# Shaping a minibinder against a Gemmata TIGR03067 protein

The starting design is a 67-residue, four-helix minibinder, modelled against a TIGR03067 domain-containing protein from Gemmata. All structures and outcomes here come from computation, not from experiment.

Target sequence: MWYFAIRTPEPRDDFGRFQGEWKLTVADREKQMPITVRVSGDKWTWLVGGTDQKRYAMTLRPDTNPKEIDLTQLTADDAPLQERRGESTGAVVLRGIYTIEGDKAKLVTAPSPLPRPTTFDADDGPPVWVLELQGR

Starting binder: SEKDEKFLKKVLSKEKYEKLKKHIKKSEKEFKEKGKDVDVMANAALFVQPTGNADEAIELLEKLAKQ

Computed backbone of the complex, before any changes:
């Protein structure tokens, strides 16, 4: 029966739920220009002005509460971007928490070595990302 | 917004924040010339968040305004 063979099953895990093209804005702001984010496998690509501007590798911990996400910034060659921190060098990692349900996701991140956010509601925290799925 | 301004002031030096704010106003004017009323401060906060790099954020704001 071709209907069942053609119909794409629902994603079974959050890694699958993130796949696709998303519109990214900052939560609770009006009148923004959204950013396009393409997620393919573990790779995130920010498109600004129609061109690839930033890439990340995604790692998920969906069994924590809140659920955790790491985004490791990549070079153009998909190697972890290294940044000098005084006398040491380390990967640029956004450590965050997320929710994802249906066509919507929400994230808040902080760059290492800052601690992972524990809430979406911090008064002076980093911007909260809202993602709206545009297509898979 | 006021929350985005607070965040940017927290993560940037005064000099870098004032530089960025000048470019936020420039970008808002450019959008307005295209008939769009855009709160660019929110986009700026999003672009600064990963690295705290105001110069990189300015480059991204310029690209955003051109689309």
């Amino acid at each position: 029966m071709w209907y069942f063979a053609i119909r794409t099953p629902e994603p079974r895990d959050d890694f699958g739920r993130f796949q696709g093209e998303w519109k990214l804005t900052v939560a609770d702001r009006e009148k923004q220009m959204p950013i396009t984010v393409r997620v393919s496998g573990d790779k995130w690509t920010w498109l600004v002005g129609g061109t690839d501007q930033k890439r990340y590798a995604m790692t998920l911990r969906p069994d924590t509460n809140p659920k955790e996400i790491d985004l490791t910034q990549l070079t153009a060659d998909d190697a972890p971007l290294q940044e000098r921190r005084g006398e040491s060098t380390g990967a640029v990692v956004l450590r965050g928490i997320y929710t994802i349900e249906g066509d919507k996701a929400k994230l808040v991140t902080a760059p290492s070595p800052l601690p992972r956010p524990t809430t979406f509601d911090a008064d002076d925290g980093p911007p909260v990302w809202v993602l709206e799925l545009q297509g898979r | 917004s006021e929350k985005d301004e607070k965040f940017l002031k927290k993560v940037l030096s005064k000099e870098k924040y004032e530089k960025l704010k000048k470019h936020i106003k420039k970008s808002e004017k450019e959008f307005k010339e295209k008939g769009k009323d855009v709160d660019v401060m929110a986009n700026a906060a999003l672009f600064v968040q990963p690295t705290g790099n105001a110069d990189e954020a300015i480059e991204l704001l310029e690209k955003l305004a051109k689309q």

The binder's third helix lies across the target's strands, with its Leu46 against target Leu24, Val26, Trp46 and Trp129. Helix 1 meets the target loops around Arg29 and Asp124 to Pro127, while helix 4 covers target Val48 and Gln53. Each design below modifies the best design so far and is compared with it.

1. The changes are p.Ser1Asp and p.Asp39Asn. Ser1 hydrogen-bonds to target Arg29, and Asp39, in a loop, pairs backbone to backbone with target Lys31. Here is the call: predicted binding is up. Asp1 forms a salt bridge with Arg29, and Asn39 keeps the backbone pairing while resting against Lys31. The new charge pair may help, though either change could be responsible. Both are carried forward.

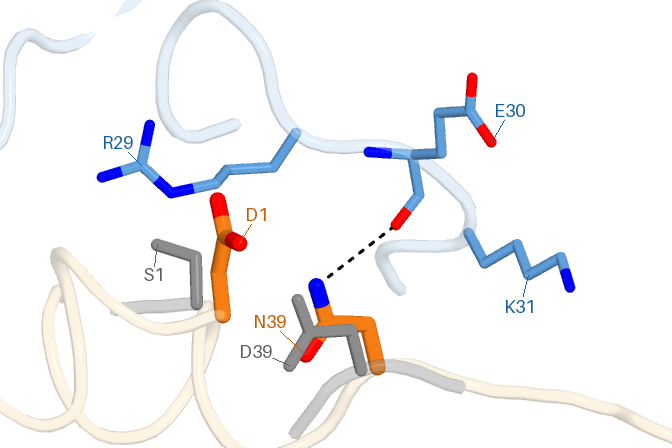
Changes p.Ser1Asp and p.Asp39Asn near target Arg29, Glu30 and Lys31, with old side chains gray, new ones orange and target residues blue. Only one of the repeated predictions is pictured each time, with dashes for its possible hydrogen bonds; the description keeps to bonds found in a majority of the models.

2. Next come p.Phe7Trp in helix 1 and p.Ala45Pro in helix 3. Phe7 lies against target Pro126 and Pro127, and Ala45 grazes Pro127. For this pair, predicted binding is much lower. Trp7 reaches further, to target Ala110 and Leu114, and Pro45 meets Pro127, but binder Gln49 loses its hydrogen bond to target Trp129. Proline may strain the helix, or the larger ring may displace it.

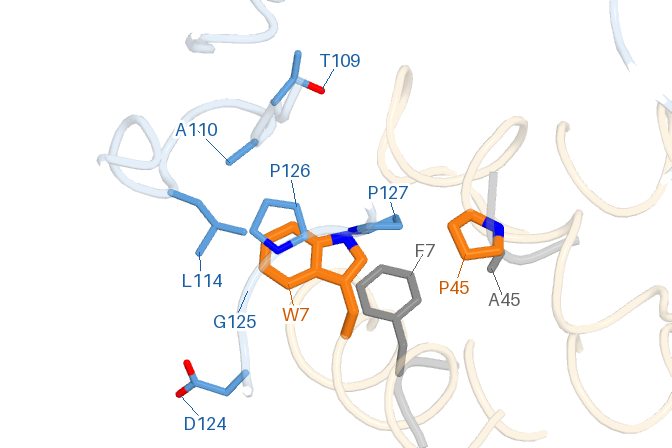
Changes p.Phe7Trp and p.Ala45Pro near target Ala110, Leu114, Pro126 and Pro127.

3. This design combines p.Ser27Ile in helix 2 with p.Asn43His in helix 3. Ser27 has no lasting target contact, and Asn43 hydrogen-bonds to the backbone of target Met33. For this variant, binding is expected to deteriorate. Ile27 stays clear of the target, while His43 keeps the bond and leans on Met33, which binder Leu64 no longer touches. These small shifts offer no clear explanation.

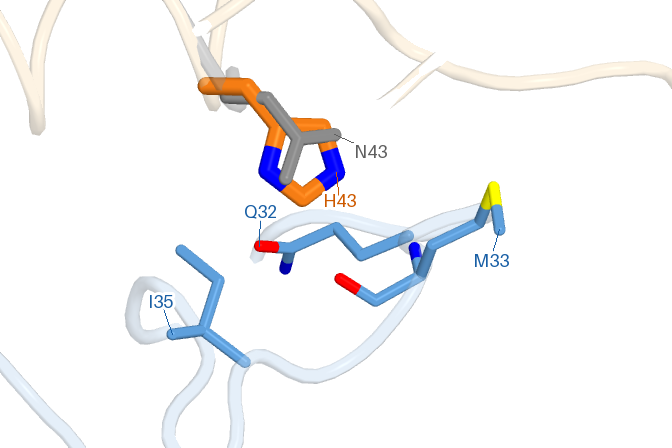
Change p.Asn43His beside target Gln32, Met33 and Ile35.

4. With p.Lys3His and p.Ala45Lys, the outgoing residues only brush the target, Lys3 at Arg29 and Ala45 at Pro127. The pair is a predicted setback. His3 meets target Asp123 and Asp124, and Lys45 bonds to the backbone of target Gly125. However, Lys45 also brings a positive charge close to target Arg29, and repulsion may outweigh the gains.

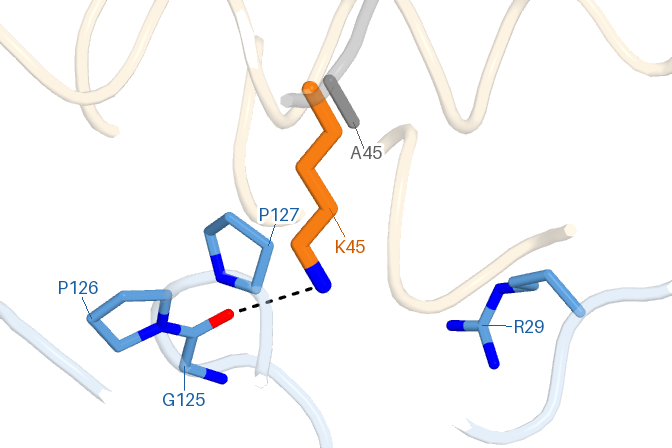
Change p.Ala45Lys among target Arg29, Gly125, Pro126 and Pro127.

5. Now p.Ser27Ile is paired with p.Thr51Ser. Ser27 sits away from the target, and Thr51, in helix 3, skims target Lys54. The call here is that predicted binding is up. Neither new residue holds a target contact, so the interface does not explain the gain; an effect on the binder's own fold is possible. Both changes are kept.

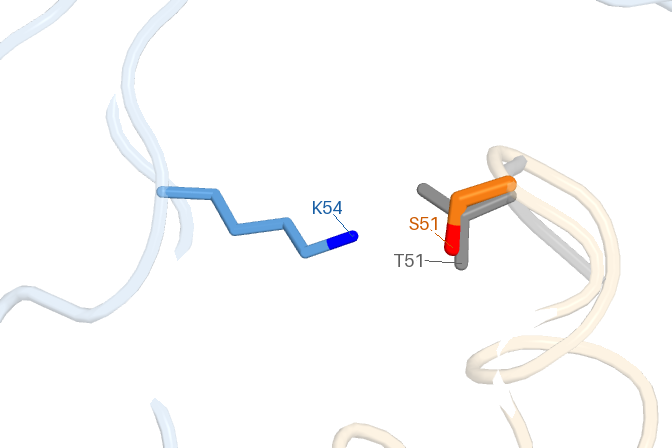
Change p.Thr51Ser near target Lys54.

6. Helix 3 receives p.Asn43His and p.Pro50Ile. Asn43 bonds to the backbone of target Met33, and Pro50 touches target Leu94. For these changes, computed binding is higher. His43 keeps the bond and lies against target Gln32 and Met33. Ile50 nestles among target Trp46, Leu94 and Trp129, with a backbone hydrogen bond to target Tyr56. Since His43 also appeared in the unsuccessful design 3, better hydrophobic filling by Ile50 is a plausible cause, though it is not isolated. Both are carried forward.

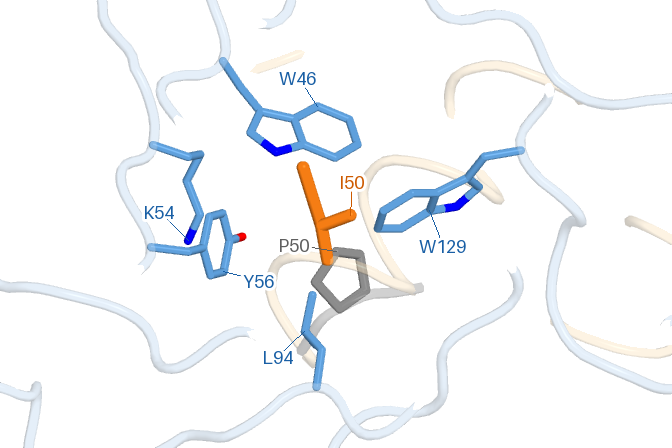
Change p.Pro50Ile among target Trp46, Tyr56, Leu94 and Trp129.

7. At the binder's N-terminus, p.Asp1Thr and p.Asp4Gln replace acids that each form a salt bridge with target Arg29. Binding of this variant is predicted to weaken. Thr1 and Gln4 hydrogen-bond to target Asp28 instead, and binder Asp37 loses its salt bridge to target Lys31. Neutral hydrogen bonds seem a poor trade for charge pairing along this loop.

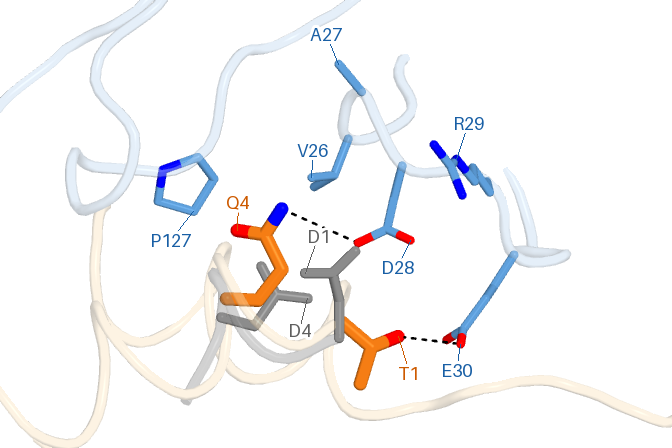
Changes p.Asp1Thr and p.Asp4Gln near target Asp28, Arg29 and Glu30.

8. The changes p.Phe7Tyr and p.Phe47Gln alter aromatic residues. Phe7 covers target Gly125 to Pro127, and Phe47, in helix 3, rests on target Ile35 and Val48. In the model, this is likely a step back. Tyr7 keeps the same partners, whereas Gln47 makes no lasting contact. Uncovering that hydrophobic patch is the more probable cost.

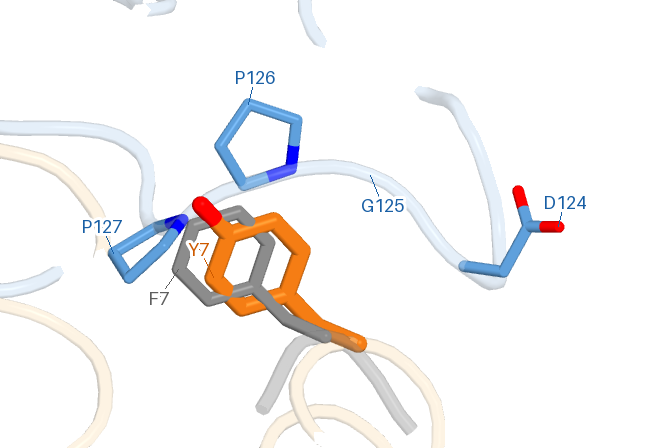
Change p.Phe7Tyr beside target Gly125, Pro126 and Pro127.

9. This design tries p.Phe31Leu in helix 2 and p.Gln49Trp in helix 3. Phe31 touches target Met33. Gln49 hydrogen-bonds to target Thr109, Trp129 and the backbones of Thr109 and Pro127. The call: predicted binding is sharply down. Leu31 still reaches Met33, but Trp49 keeps only the bond to the Thr109 backbone, and the salt bridges of binder Asp1 and Lys10 disappear. A bulky ring probably fits this polar niche badly.

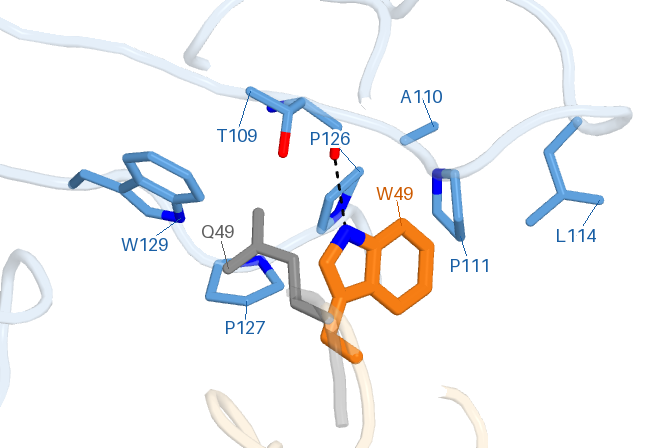
Change p.Gln49Trp among target Thr109, Pro111, Pro127 and Trp129.

10. Next are p.Lys3Pro and p.His43Asp. Lys3 hovers near target Arg29 and Asp123, while His43 lies along target Gln32 and Met33. For this pair, modelled binding is lower. Asp43 keeps the backbone bond and adds one to Gln32, but stops packing against Met33. Binder Asp1 also lets go of Arg29, perhaps because Pro3 reshapes the start of helix 1. Either loss could matter.

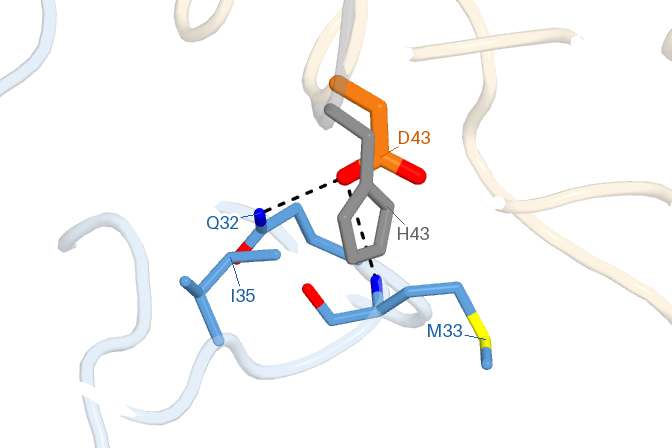
Change p.His43Asp beside target Gln32, Met33 and Ile35.

11. Helix 3 takes p.Leu46Met and p.Gln49Glu. Leu46 sits among target Leu24, Val26, Trp46 and Trp129, and Gln49 bonds to target Thr109, Pro127 and Trp129. This variant's predicted binding deteriorates. Met46 trades Trp129 for target Ile35. Glu49 retains most of the hydrogen bonds but loses the one to the Pro127 backbone. Glutamate lacks glutamine's amide donor, and partly burying its charge may also be costly.

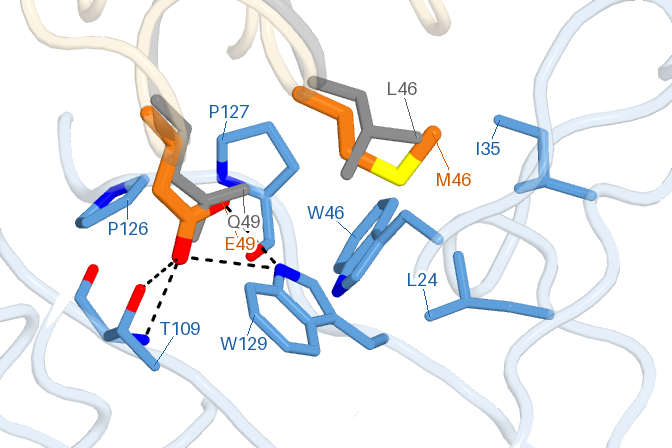
Changes p.Leu46Met and p.Gln49Glu near target Leu24, Ile35, Trp46, Thr109 and Trp129.

12. Here p.Phe7Glu replaces the ring over target Gly125 to Pro127, and p.His43Thr replaces the ring beside target Gln32 and Met33. The result is a large predicted setback. Glu7 still touches the prolines, but Thr43 loses the backbone bond, and binder Leu46 parts from target Trp46 and Trp129. Weakening both flanks may loosen the hydrophobic center.

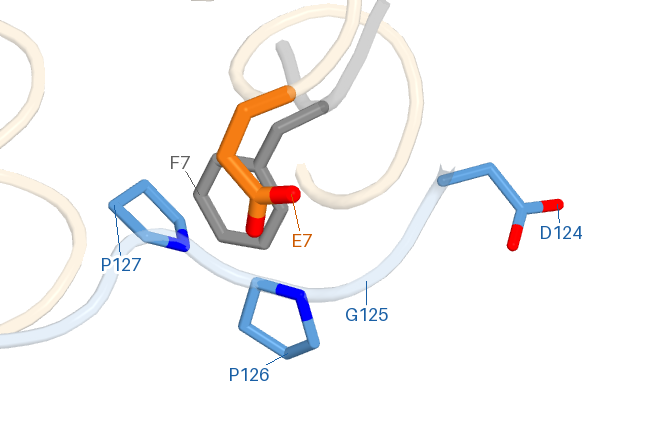
Change p.Phe7Glu near target Asp124, Gly125, Pro126 and Pro127.

13. The changes are p.Lys10Asn in helix 1 and p.Ile50His. Lys10 forms a salt bridge with target Asp124, and Ile50 contacts target Trp46, Leu94 and Trp129. This time the call is that predicted binding is far down. Asn10 loses touch with the target. His50 bonds to target Tyr56 but leaves Leu94 and Trp129. Giving up both a charge pair and hydrophobic packing probably explains the drop.

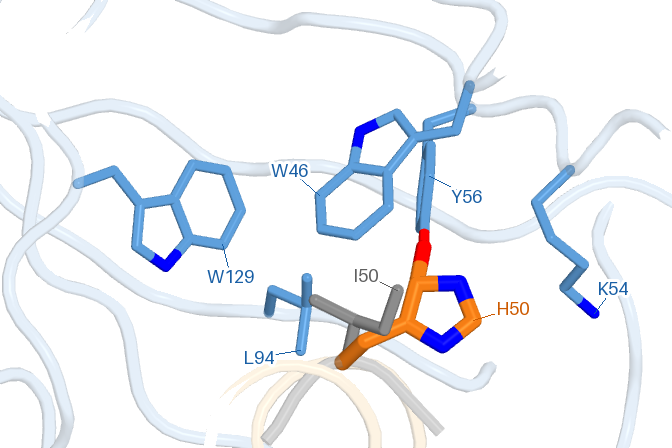
Change p.Ile50His among target Trp46, Lys54, Tyr56, Leu94 and Trp129.

14. This design pairs p.His43Phe with p.Gln49Ser. His43 bonds to the backbone of target Met33, and Gln49 to target Thr109, Pro127 and Trp129. Computed binding to the target is lower. Phe43 extends to target Ile35, but its ring cannot make the old hydrogen bond, and Ser49 appears too short to reach its partners. The extra nonpolar contact seemingly fails to compensate.

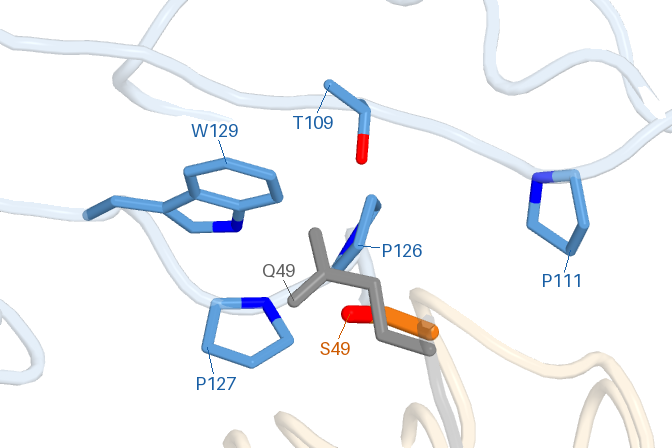
Change p.Gln49Ser near target Thr109, Pro126, Pro127 and Trp129.

15. Next come p.Ile50Met and, in helix 4, p.Leu60Ile. Ile50 touches target Trp46, Leu94 and Trp129, while Leu60 lies against target Val48 and Gln53. Binding of this variant is expected to worsen. Met50 turns toward target Lys54, leaving Leu94 and Trp129, and Ile60 only grazes the surface. Both changes preserve hydrophobicity, which suggests that shape matters too.

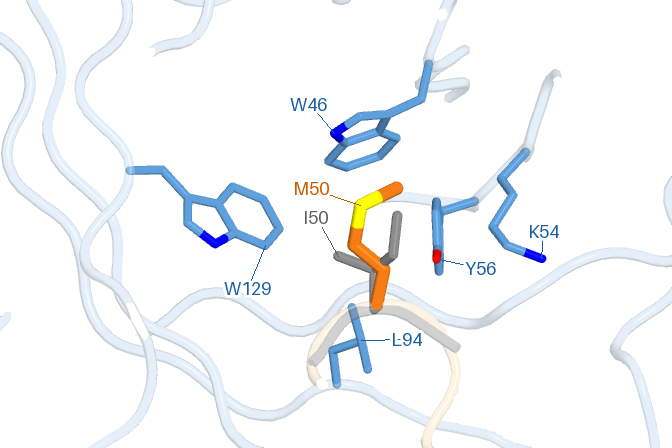
Change p.Ile50Met among target Trp46, Lys54, Tyr56, Leu94 and Trp129.

16. In this design, p.Asn39Asp restores the original loop residue alongside p.Gln49Ile. Asn39 engages target Glu30 and Lys31, and Gln49 bonds to target Thr109, Pro127 and Trp129. The pair is predicted to be a major setback. Asp39 keeps only the backbone pairing with Lys31. Ile49 finds nonpolar neighbors, including target Leu94 and Pro111, but makes no hydrogen bonds, again suggesting that this niche needs a polar partner.

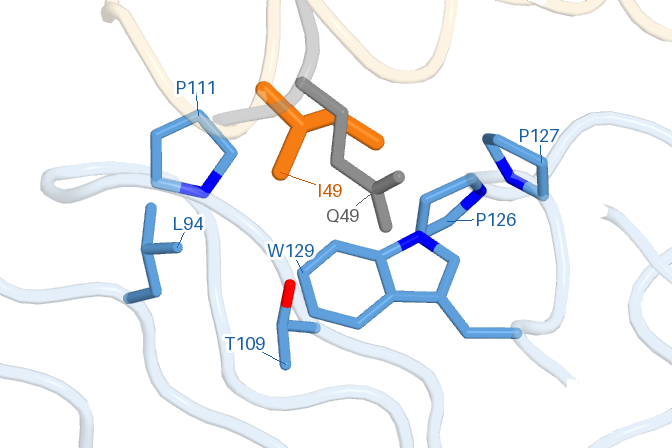
Change p.Gln49Ile among target Leu94, Thr109, Pro111, Pro127 and Trp129.

17. The changes p.Lys3Tyr and p.Leu64Tyr sit near opposite ends of the binder. Lys3 brushes target Arg29 and Asp123, and Leu64, in helix 4, touches target Met33 and Val48. Here is the call: predicted binding is about flat. Tyr3 meets Asp123, while Tyr64 swaps Val48 for target Pro34 and Gly49. Gains and losses may cancel at these edges, and neither change is kept.

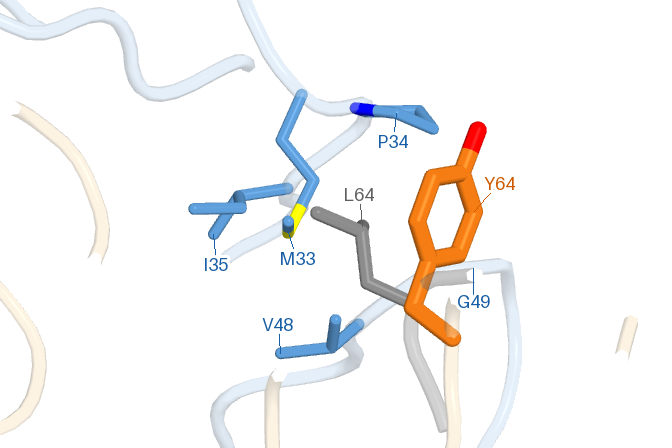
Change p.Leu64Tyr near target Met33, Pro34, Val48 and Gly49.

The best overall is design 6, carrying p.Ser1Asp, p.Ser27Ile, p.Asp39Asn, p.Asn43His, p.Pro50Ile and p.Thr51Ser. It is predicted to bind far better than the starting design, and its interface is modelled with confidence.

Final binder: DEKDEKFLKKVLSKEKYEKLKKHIKKIEKEFKEKGKDVNVMAHAALFVQISGNADEAIELLEKLAKQ

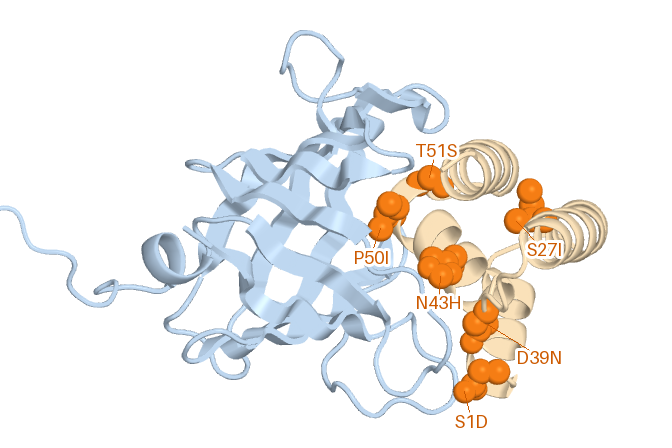
The whole final complex, with the target pale blue, the binder pale orange and side chains that differ from the start as orange spheres.

So what does this target want? Every change came paired with another, so these preferences are inferences. The predictions favor a hydrophobic face on binder helix 3, with Leu46 and Ile50 against the target's Trp46 and Trp129, and Phe47 over target Ile35 and Val48. Beside that face, they favor glutamine at binder position 49, whose amide can both donate and accept hydrogen bonds among target Thr109, Pro127 and Trp129. Every design replacing it fares worse in the model.

Around the rim, the predictions favor acids at binder positions 1 and 4 facing target Arg29, and lysine at 10 facing target Asp124. Binder Phe7 suits the target's Pro126 and Pro127, Asn39 follows the target's Glu30 and Lys31, and His43 both touches and hydrogen-bonds to target Met33. They argue against proline or lysine at binder position 45, against side chains at 50 that abandon target Leu94 and Trp129, and against gaining bulk at the expense of well-placed hydrogen bonds.